The target is sirohydrochlorin cobaltochelatase from Sporomusaceae.

Target sequence: RIVAAYAHAKEKAFERIAIGRPLLYYMGQEEQPDDYLAVIEAIKSQLVKPDNSEALVFMGHGGVHPANAAYAVLQMKLEQAGFGHSYVYTVEGFPSFESVLEKLQKQQVRQVKLMPFMLVAGDHANNDMAGDEPDSAKSQLLAAGFEVEVQLAGLGENAAIQELYVQHLKDAIAHPGHKCHKR

Starting minibinder: SFILFYSDGEYLIREPDDDDENFEEIAAEDLEELLEAFGIDVDVLDSIIEDREEEAPEGFAIYLERKN

This is the structural model for those sequences.
Amino acid sequence: RIVAAYAHAKEKAFERIAIGRPLLYYMGQEEQPDDYLAVIEAIKSQLVKPDNSEALVFMGHGGVHPANAAYAVLQMKLEQAGFGHSYVYTVEGFPSFESVLEKLQKQQVRQVKLMPFMLVAGDHANNDMAGDEPDSAKSQLLAAGFEVEVQLAGLGENAAIQELYVQHLKDAIAHPGHKCHKR
Amino acid sequence: SFILFYSDGEYLIREPDDDDENFEEIAAEDLEELLEAFGIDVDVLDSIIEDREEEAPEGFAIYLERKN
Repeated sequence: RIVAAYAHAKEKAFERIAIGRPLLYYMGQEEQPDDYLAVIEAIKSQLVKPDNSEALVFMGHGGVHPANAAYAVLQMKLEQAGFGHSYVYTVEGFPSFESVLEKLQKQQVRQVKLMPFMLVAGDHANNDMAGDEPDSAKSQLLAAGFEVEVQLAGLGENAAIQELYVQHLKDAIAHPGHKCHKR
Repeated sequence: SFILFYSDGEYLIREPDDDDENFEEIAAEDLEELLEAFGIDVDVLDSIIEDREEEAPEGFAIYLERKN
């Protein structure tokens, strides 16, 4: 009875719940959208081209899951779109902060803007990115001689980003999972 | 109905057709009350987050429809 009641509740919840795909999912292959270019367009006004002394560095969360490759794809898409002084690193995955620091030191960059690549600017943004401890991204950039500006605003404060998440939900609703009715 | 945005233990909430596109943080206790009112088991939401969060560390959205 308890198992049957639980199974029934889960079934009803699926009828009333839809889950959007990740922000960084489709790469524009075949007839698929390019979610990476959509994100780049949504944040375009903040991106930096390689023809000045400024750089933008995004801190993503990251992790060990294979989906973490999405940040490396985002970096390649940024470079291909002409935003070569815009970089992405992750707190817990690949690319590392060290790898971005090495790239910045090889360029003629003098000013770095740090921003979270996260829906909400939470604990990682306030501490790992912008904290006062020597191992924060801000502190390491200052020690390396860069001027640093921190922008503690999550992706969710960007209306164009919100609409991408909404569109991903709409896509999921229009093409429900394996249990969708086809006829 | 509402849209719930989840990232790293934080929740934002928005109505689906909100033109000004403002969203608000929602405390866990308030979210639990809202889910109960919608007839959605919080354990189901937790299961969804456990399944998805490693694949979408930047966050993801969940649509929830009120039970009539």

All structures and binding effects here are computed, with each interface judged by a model and nothing measured.

## Mutant 1

The binder takes Ser7→Ala + Ala61→Met. Ser7 touches target Leu119; Ala61, on the binder's third strand, pairs its backbone with target Gly20 and faces helix residues Tyr165 and Leu169.

The mutant ranks lower, and the starting design remains the template. Ala7 shifts to target Val120, Met61 adds Val166, and binder Arg14 loses its salt bridge to Glu163. Methionine may push the binder away from the helix.

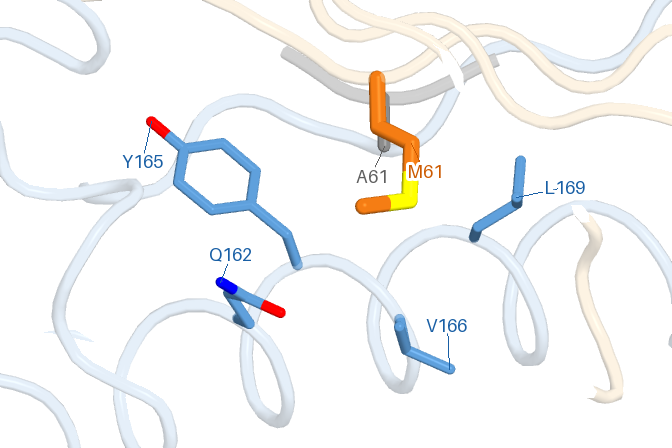
Ala61→Met beside target Tyr165, Val166 and Leu169, with the old side chain gray, the new one orange and target residues blue. Each close-up shows one of several predicted models, with close polar atoms joined by dashes; only those that persist from model to model count as bonds in the text.

## Mutant 2

Next is Tyr6→Trp + Phe38→Tyr + Ala56→Val. Tyr6 grazes target Leu119, Phe38 makes a backbone hydrogen bond to Arg16, and Ala56 rests on Pro22.

The modelled interface deteriorates. Trp6 and Val56 find no new partners, Tyr38 has no lasting contact, and binder Glu58 leaves target Leu23 for Tyr71. The added bulk seems to buy no packing.

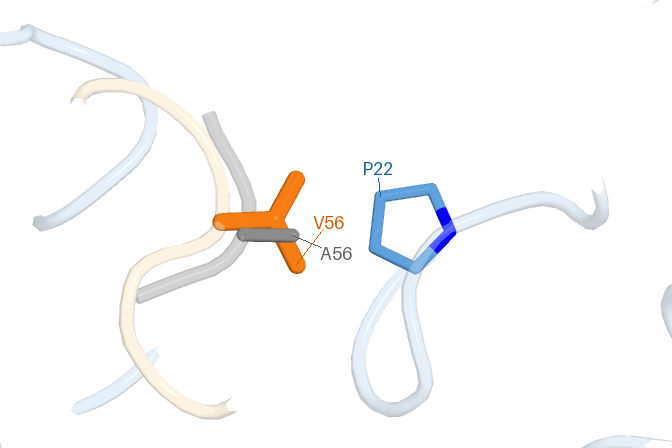
Ala56→Val beside target Pro22.

## Mutant 3

Phe60→Gly + Leu64→Ser replaces third-strand residues lying on target Ile19 and Ile17, respectively.

This pair is far inferior by the score. Ser64 hydrogen-bonds to the backbone of target Arg16, but both hydrophobic contacts vanish. Uncovering the isoleucines is the likely cost, and glycine may also loosen the strand.

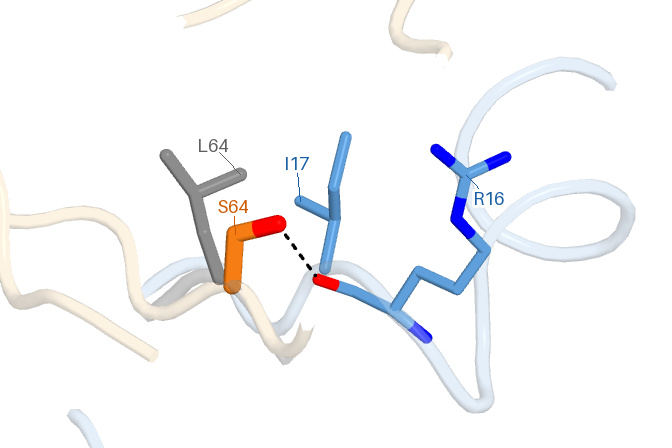
Leu64→Ser near target Arg16 and Ile17.

## Mutant 4

The swaps are Ser7→Met + Ala61→Thr + Tyr63→Trp. Ser7 meets target Leu119, and Ala61 meets Tyr165 and Leu169. Tyr63 pairs with the backbone of Ala18 and contacts Ala18, Leu169 and Ile173.

The result ranks worse. Met7 spreads over target Met118 to Val120, while Thr61 and Trp63 keep the old partners. Binder Glu10 and Glu58 slip off Val120 and Phe117, possibly through crowding.

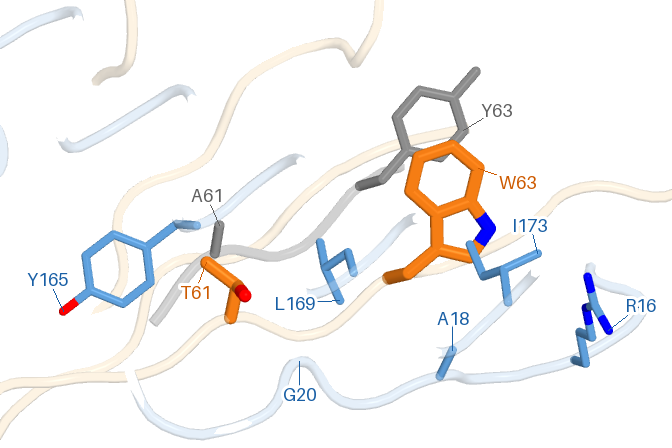
Tyr63→Trp and Ala61→Thr near target Ala18, Gly20, Tyr165 and Leu169.

## Mutant 5

Leu12→Phe + Ala56→Leu enlarges residues touching target Val120 and Pro22.

By the score, it is inferior to the template. Both keep their partners, but contacts shuffle elsewhere, with binder Pro57 leaving target His61. Together with mutant 2, this suggests limited room at position 56, though neither isolates it.

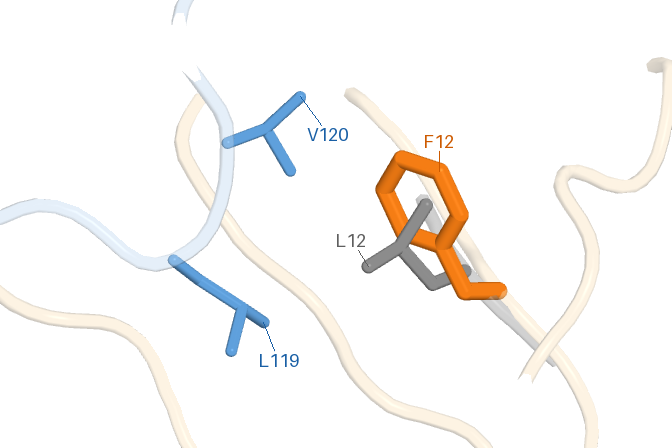
Leu12→Phe beside target Leu119 and Val120.

## Mutant 6

In Glu21→Arg + Ile48→Arg + Glu65→Asp, Glu21 sits near the like-charged target Glu163, Ile48 covers Ile17 and Ile19, and Glu65 pairs with the backbone of Arg16.

The ranking hardly moves, so the template stays. Arg21 only brushes Glu163, and Asp65 preserves the pairing. Arg48 lies against target Phe14 and Ile19 and bonds to Ile17's backbone, its long stem perhaps standing in for isoleucine.

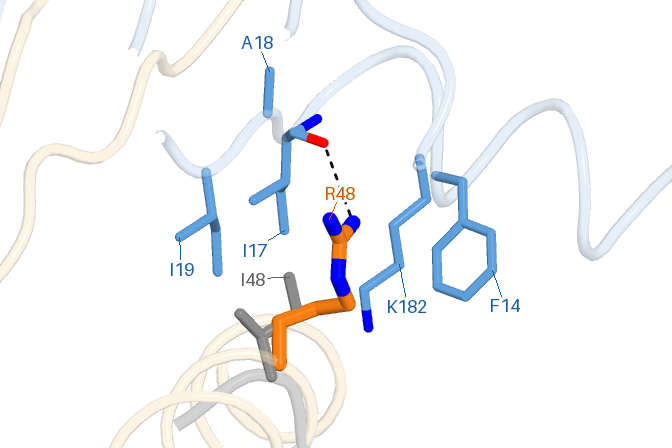
Ile48→Arg near target Phe14, Ile17 and Ile19.

## Mutant 7

This mutant carries Asp8→His + Glu10→His + Tyr63→Phe. Asp8 skims target His61 and His124, Glu10 touches Val120, and Tyr63 contacts Ala18, Leu169 and Ile173.

The modelled interface improves, and all three swaps enter the template. His8 settles on target His61, His10 retains Val120, and Phe63 keeps Ala18 and Leu169. Shedding two charges and a hydroxyl may suit these largely nonpolar surfaces, but no swap can be credited alone.

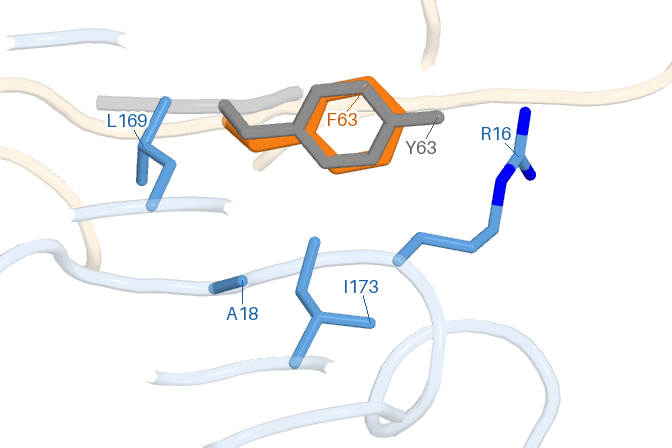
Tyr63→Phe near target Ala18, Leu169 and Ile173.

## Mutant 8

Now comes Glu25→Val + Gly59→Met + Ala61→Phe. Glu25 touches target Val120, while Gly59 and Ala61 pair with the backbones of Leu23 and Gly20.

It ranks much lower, and the model cannot place the binder reliably. There are no contacts to interpret, but large side chains at 59 and 61 could obstruct the close approach that backbone pairing requires.

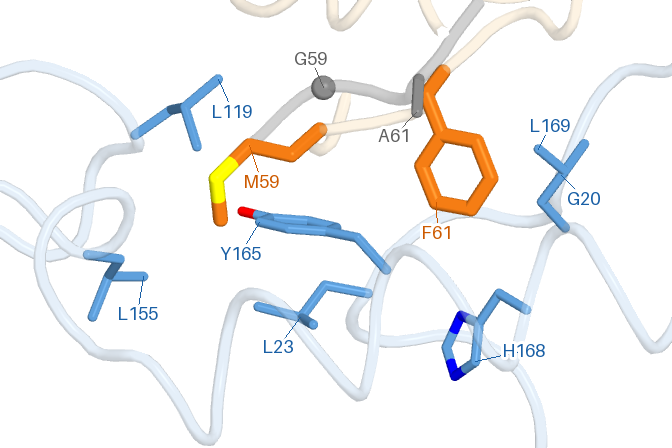
Ala61→Phe and Gly59→Met near target Gly20, Leu23, Tyr165 and Leu169.

## Mutant 9

The pair is Phe5→Ile + Lys67→Val. Phe5, on the first strand, contacts target Leu119, Gln162, Tyr165 and Val166; Lys67, ending the third, lies against Arg16.

This one ranks higher and becomes the template. Ile5 keeps Leu119 and Tyr165, while binder Phe23 takes up Val166 and bonds to Gln162. Val67 pairs with the backbone of target Phe14 and packs along Phe14 to Arg16. Both β-branched residues favor strands, and valine removes a positive charge beside Arg16, so either swap may contribute.

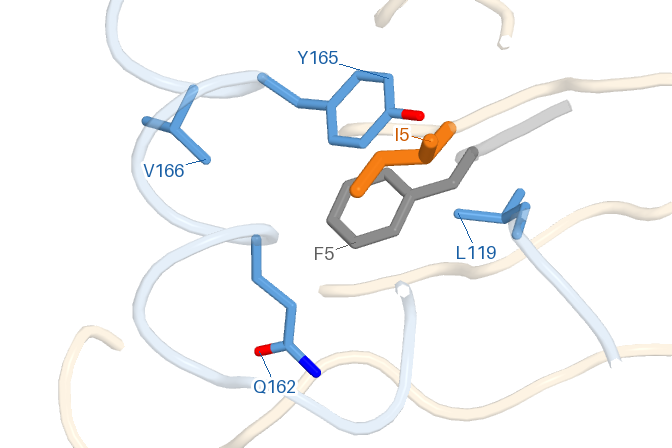
Phe5→Ile near target Leu119, Gln162, Tyr165 and Val166.

## Mutant 10

With Glu54→Pro + Arg66→Lys, the old residues touch target His65 and graze Phe14 and Glu15, respectively.

The score is essentially unchanged, and neither swap is kept. Pro54 still meets His65 and Lys66 remains peripheral, suggesting tolerant positions.

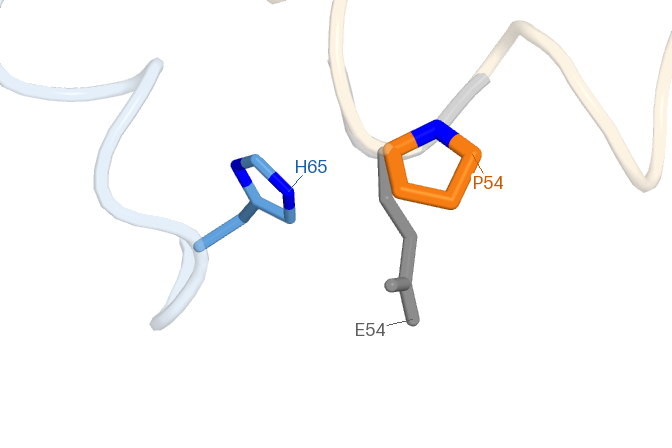
Glu54→Pro beside target His65.

## Mutant 11

Tyr11→Phe + Glu29→Asp alters two residues with no persistent target contact.

The mutant ties with the template, near enough. Both replacements are conservative and stay off the interface, which probably explains it.

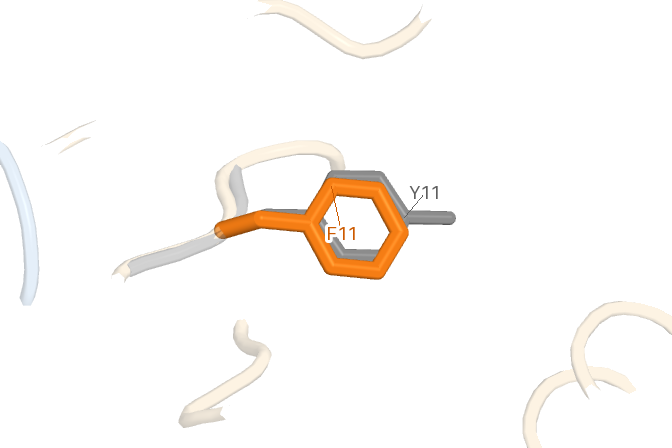
Tyr11→Phe, with no target residue close enough to draw.

## Mutant 12

Val44→Lys + Arg52→Lys + Glu54→Pro lies in the binder's second helix. Val44 skims target Glu15 and Ile17, Arg52 rests on Ile19, and Glu54 on His65.

It ranks about level, leaving the template in place. Lys44 reaches Ile17 and Pro54 holds His65. Lys52 lets go of Ile19, but binder Ile62 picks it up, perhaps compensating.

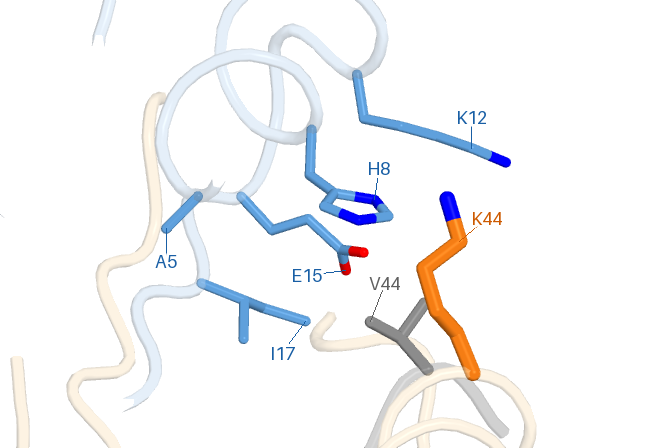
Val44→Lys near target Glu15 and Ile17.

## Mutant 13

Val44→Lys + Glu55→Phe again replaces the valine near target Ile17, along with a glutamate grazing Pro22, His65 and Ala67.

No real difference emerges. Lys44 contacts Ile17 and Phe55 contacts His65, while binder Val67 leaves target Arg16. Extra packing at the rim apparently counts for little.

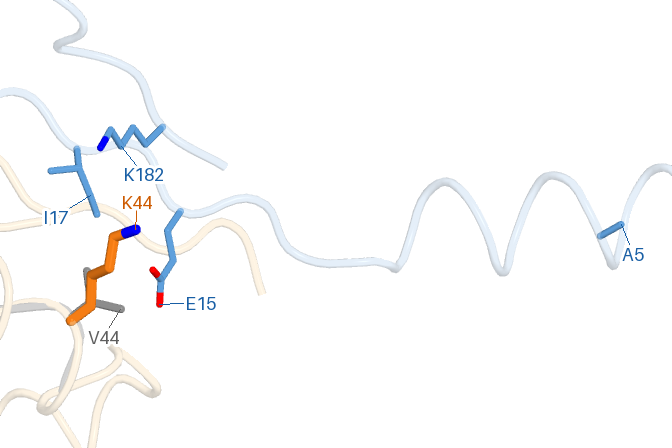
Val44→Lys near target Ala5, Glu15 and Ile17.

## Mutant 14

The set is Phe23→Arg + Arg52→Tyr + Ala61→Arg. Phe23 leans on target Gln162 and Val166, Arg52 on Ile19, and Ala61 on Tyr165 and Leu169.

The mutant is greatly inferior by the score, with no dependable binding arrangement. Arginines at two hydrophobic contacts are plausible causes, especially at 61, where every larger residue has accompanied a decline.

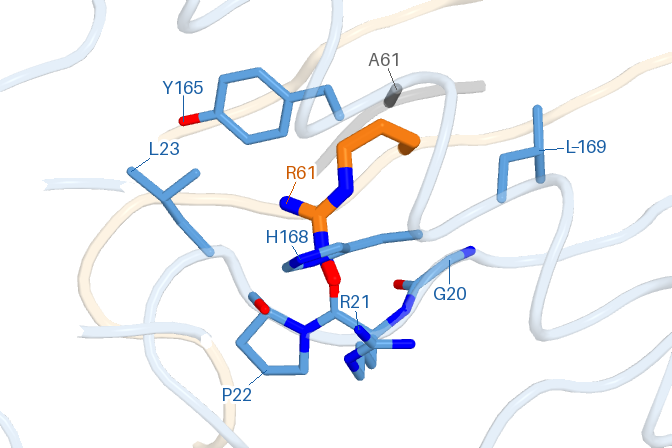
Ala61→Arg near target Gly20, Tyr165 and Leu169.

## Mutant 15

For Tyr6→Lys + Glu25→Tyr + Glu65→Leu, Tyr6 brushes target Leu119, Glu25 touches Val120, and Glu65 pairs with Arg16's backbone.

The design ranks worse than the template. Lys6 stays marginal, and Leu65 adds packing on target Glu15 and Arg16. However, Tyr25 loses Val120, and binder Ile48 comes off Ile17 and Ile19; these losses may outweigh the gain.

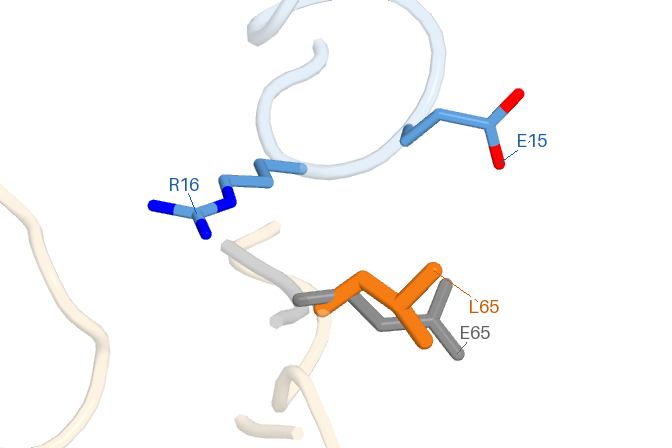
Glu65→Leu beside target Glu15 and Arg16.

## Mutant 16

Glu21→Lys + Glu29→Asp changes residues that have no regular target partner in the current template.

The modelled interface holds steady, and the swaps are dropped. Neither new residue engages the target, so even the charge reversal seems immaterial.

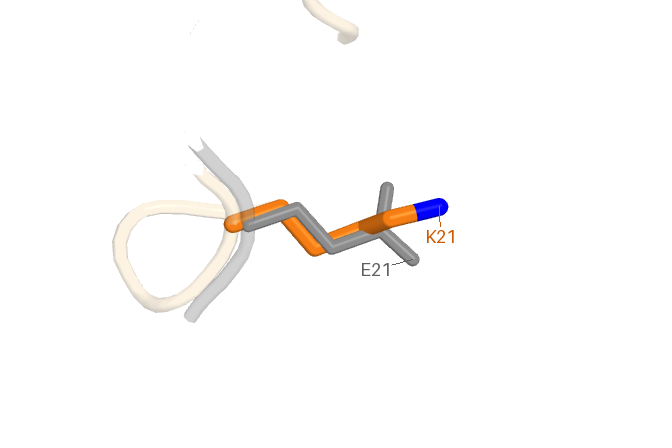
Glu21→Lys, with no target residue within drawing range.

## Mutant 17

In Arg52→Tyr + Gly59→Ile, Arg52 touches target Ile19 and Gly59 pairs with Leu23's backbone.

The modelled interface deteriorates sharply. Tyr52 keeps Ile19, and Ile59 retains the pairing while pressing on Leu23, Leu119 and Tyr165. Neighboring binder Pro57 and Glu58 lose target Asn68 and Phe117, suggesting a displaced loop. Tyr52 also appeared in mutant 14, so it may share the blame.

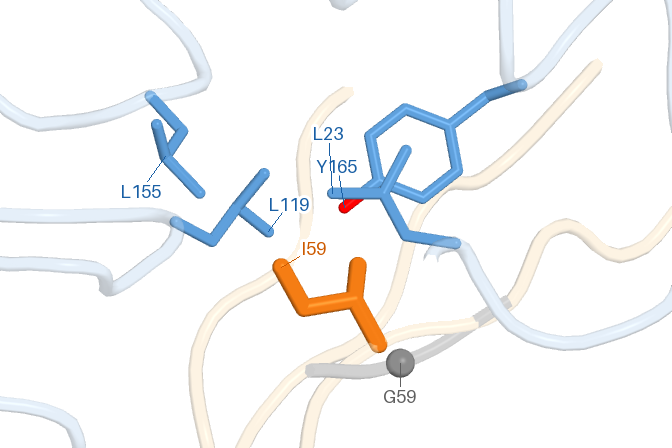
Gly59→Ile near target Leu23, Leu119 and Tyr165.

## What the predictions favor

The best design is mutant 9, which ranks far higher than the start and has a confidently predicted interface. It carries Phe5→Ile + Asp8→His + Glu10→His + Tyr63→Phe + Lys67→Val.

Final sequence: SFILIYSHGHYLIREPDDDDENFEEIAAEDLEELLEAFGIDVDVLDSIIEDREEEAPEGFAIFLERVN

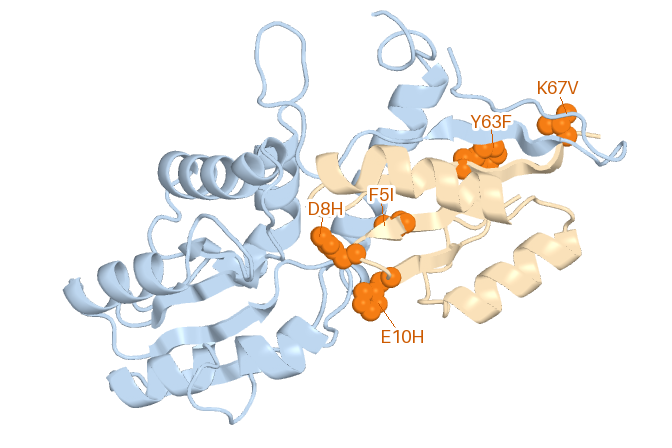
The final complex, with the target pale blue, the binder pale orange and the changed side chains as orange spheres.

The predictions favor a binder that extends the target's sheet, with binder positions 59, 61, 63, 65 and 67 pairing along target Leu23, Gly20, Ala18, Arg16 and Phe14. They prefer glycine at 59, alanine at 61, phenylalanine at 63 against Leu169, and a strand-forming residue such as valine at 67.

Hydrophobic side chains flank this pairing. Binder Phe60 and Leu64, supported by Ile48, cover target Ile19 and Ile17, while Ile5 and Phe23 meet Leu119 and the helix bearing Tyr165 and Val166. Histidines at binder 8 and 10 appear to suit target His61 and Val120. Binder positions 11, 21, 29, 44, 54, 55 and 66 tolerate the swaps tried.

Since swaps always came in groups, individual effects remain inferences. The predictions argue against enlarging binder positions 56, 59 or 61, placing tyrosine at 52, or stripping the hydrophobic side chains from 60 and 64.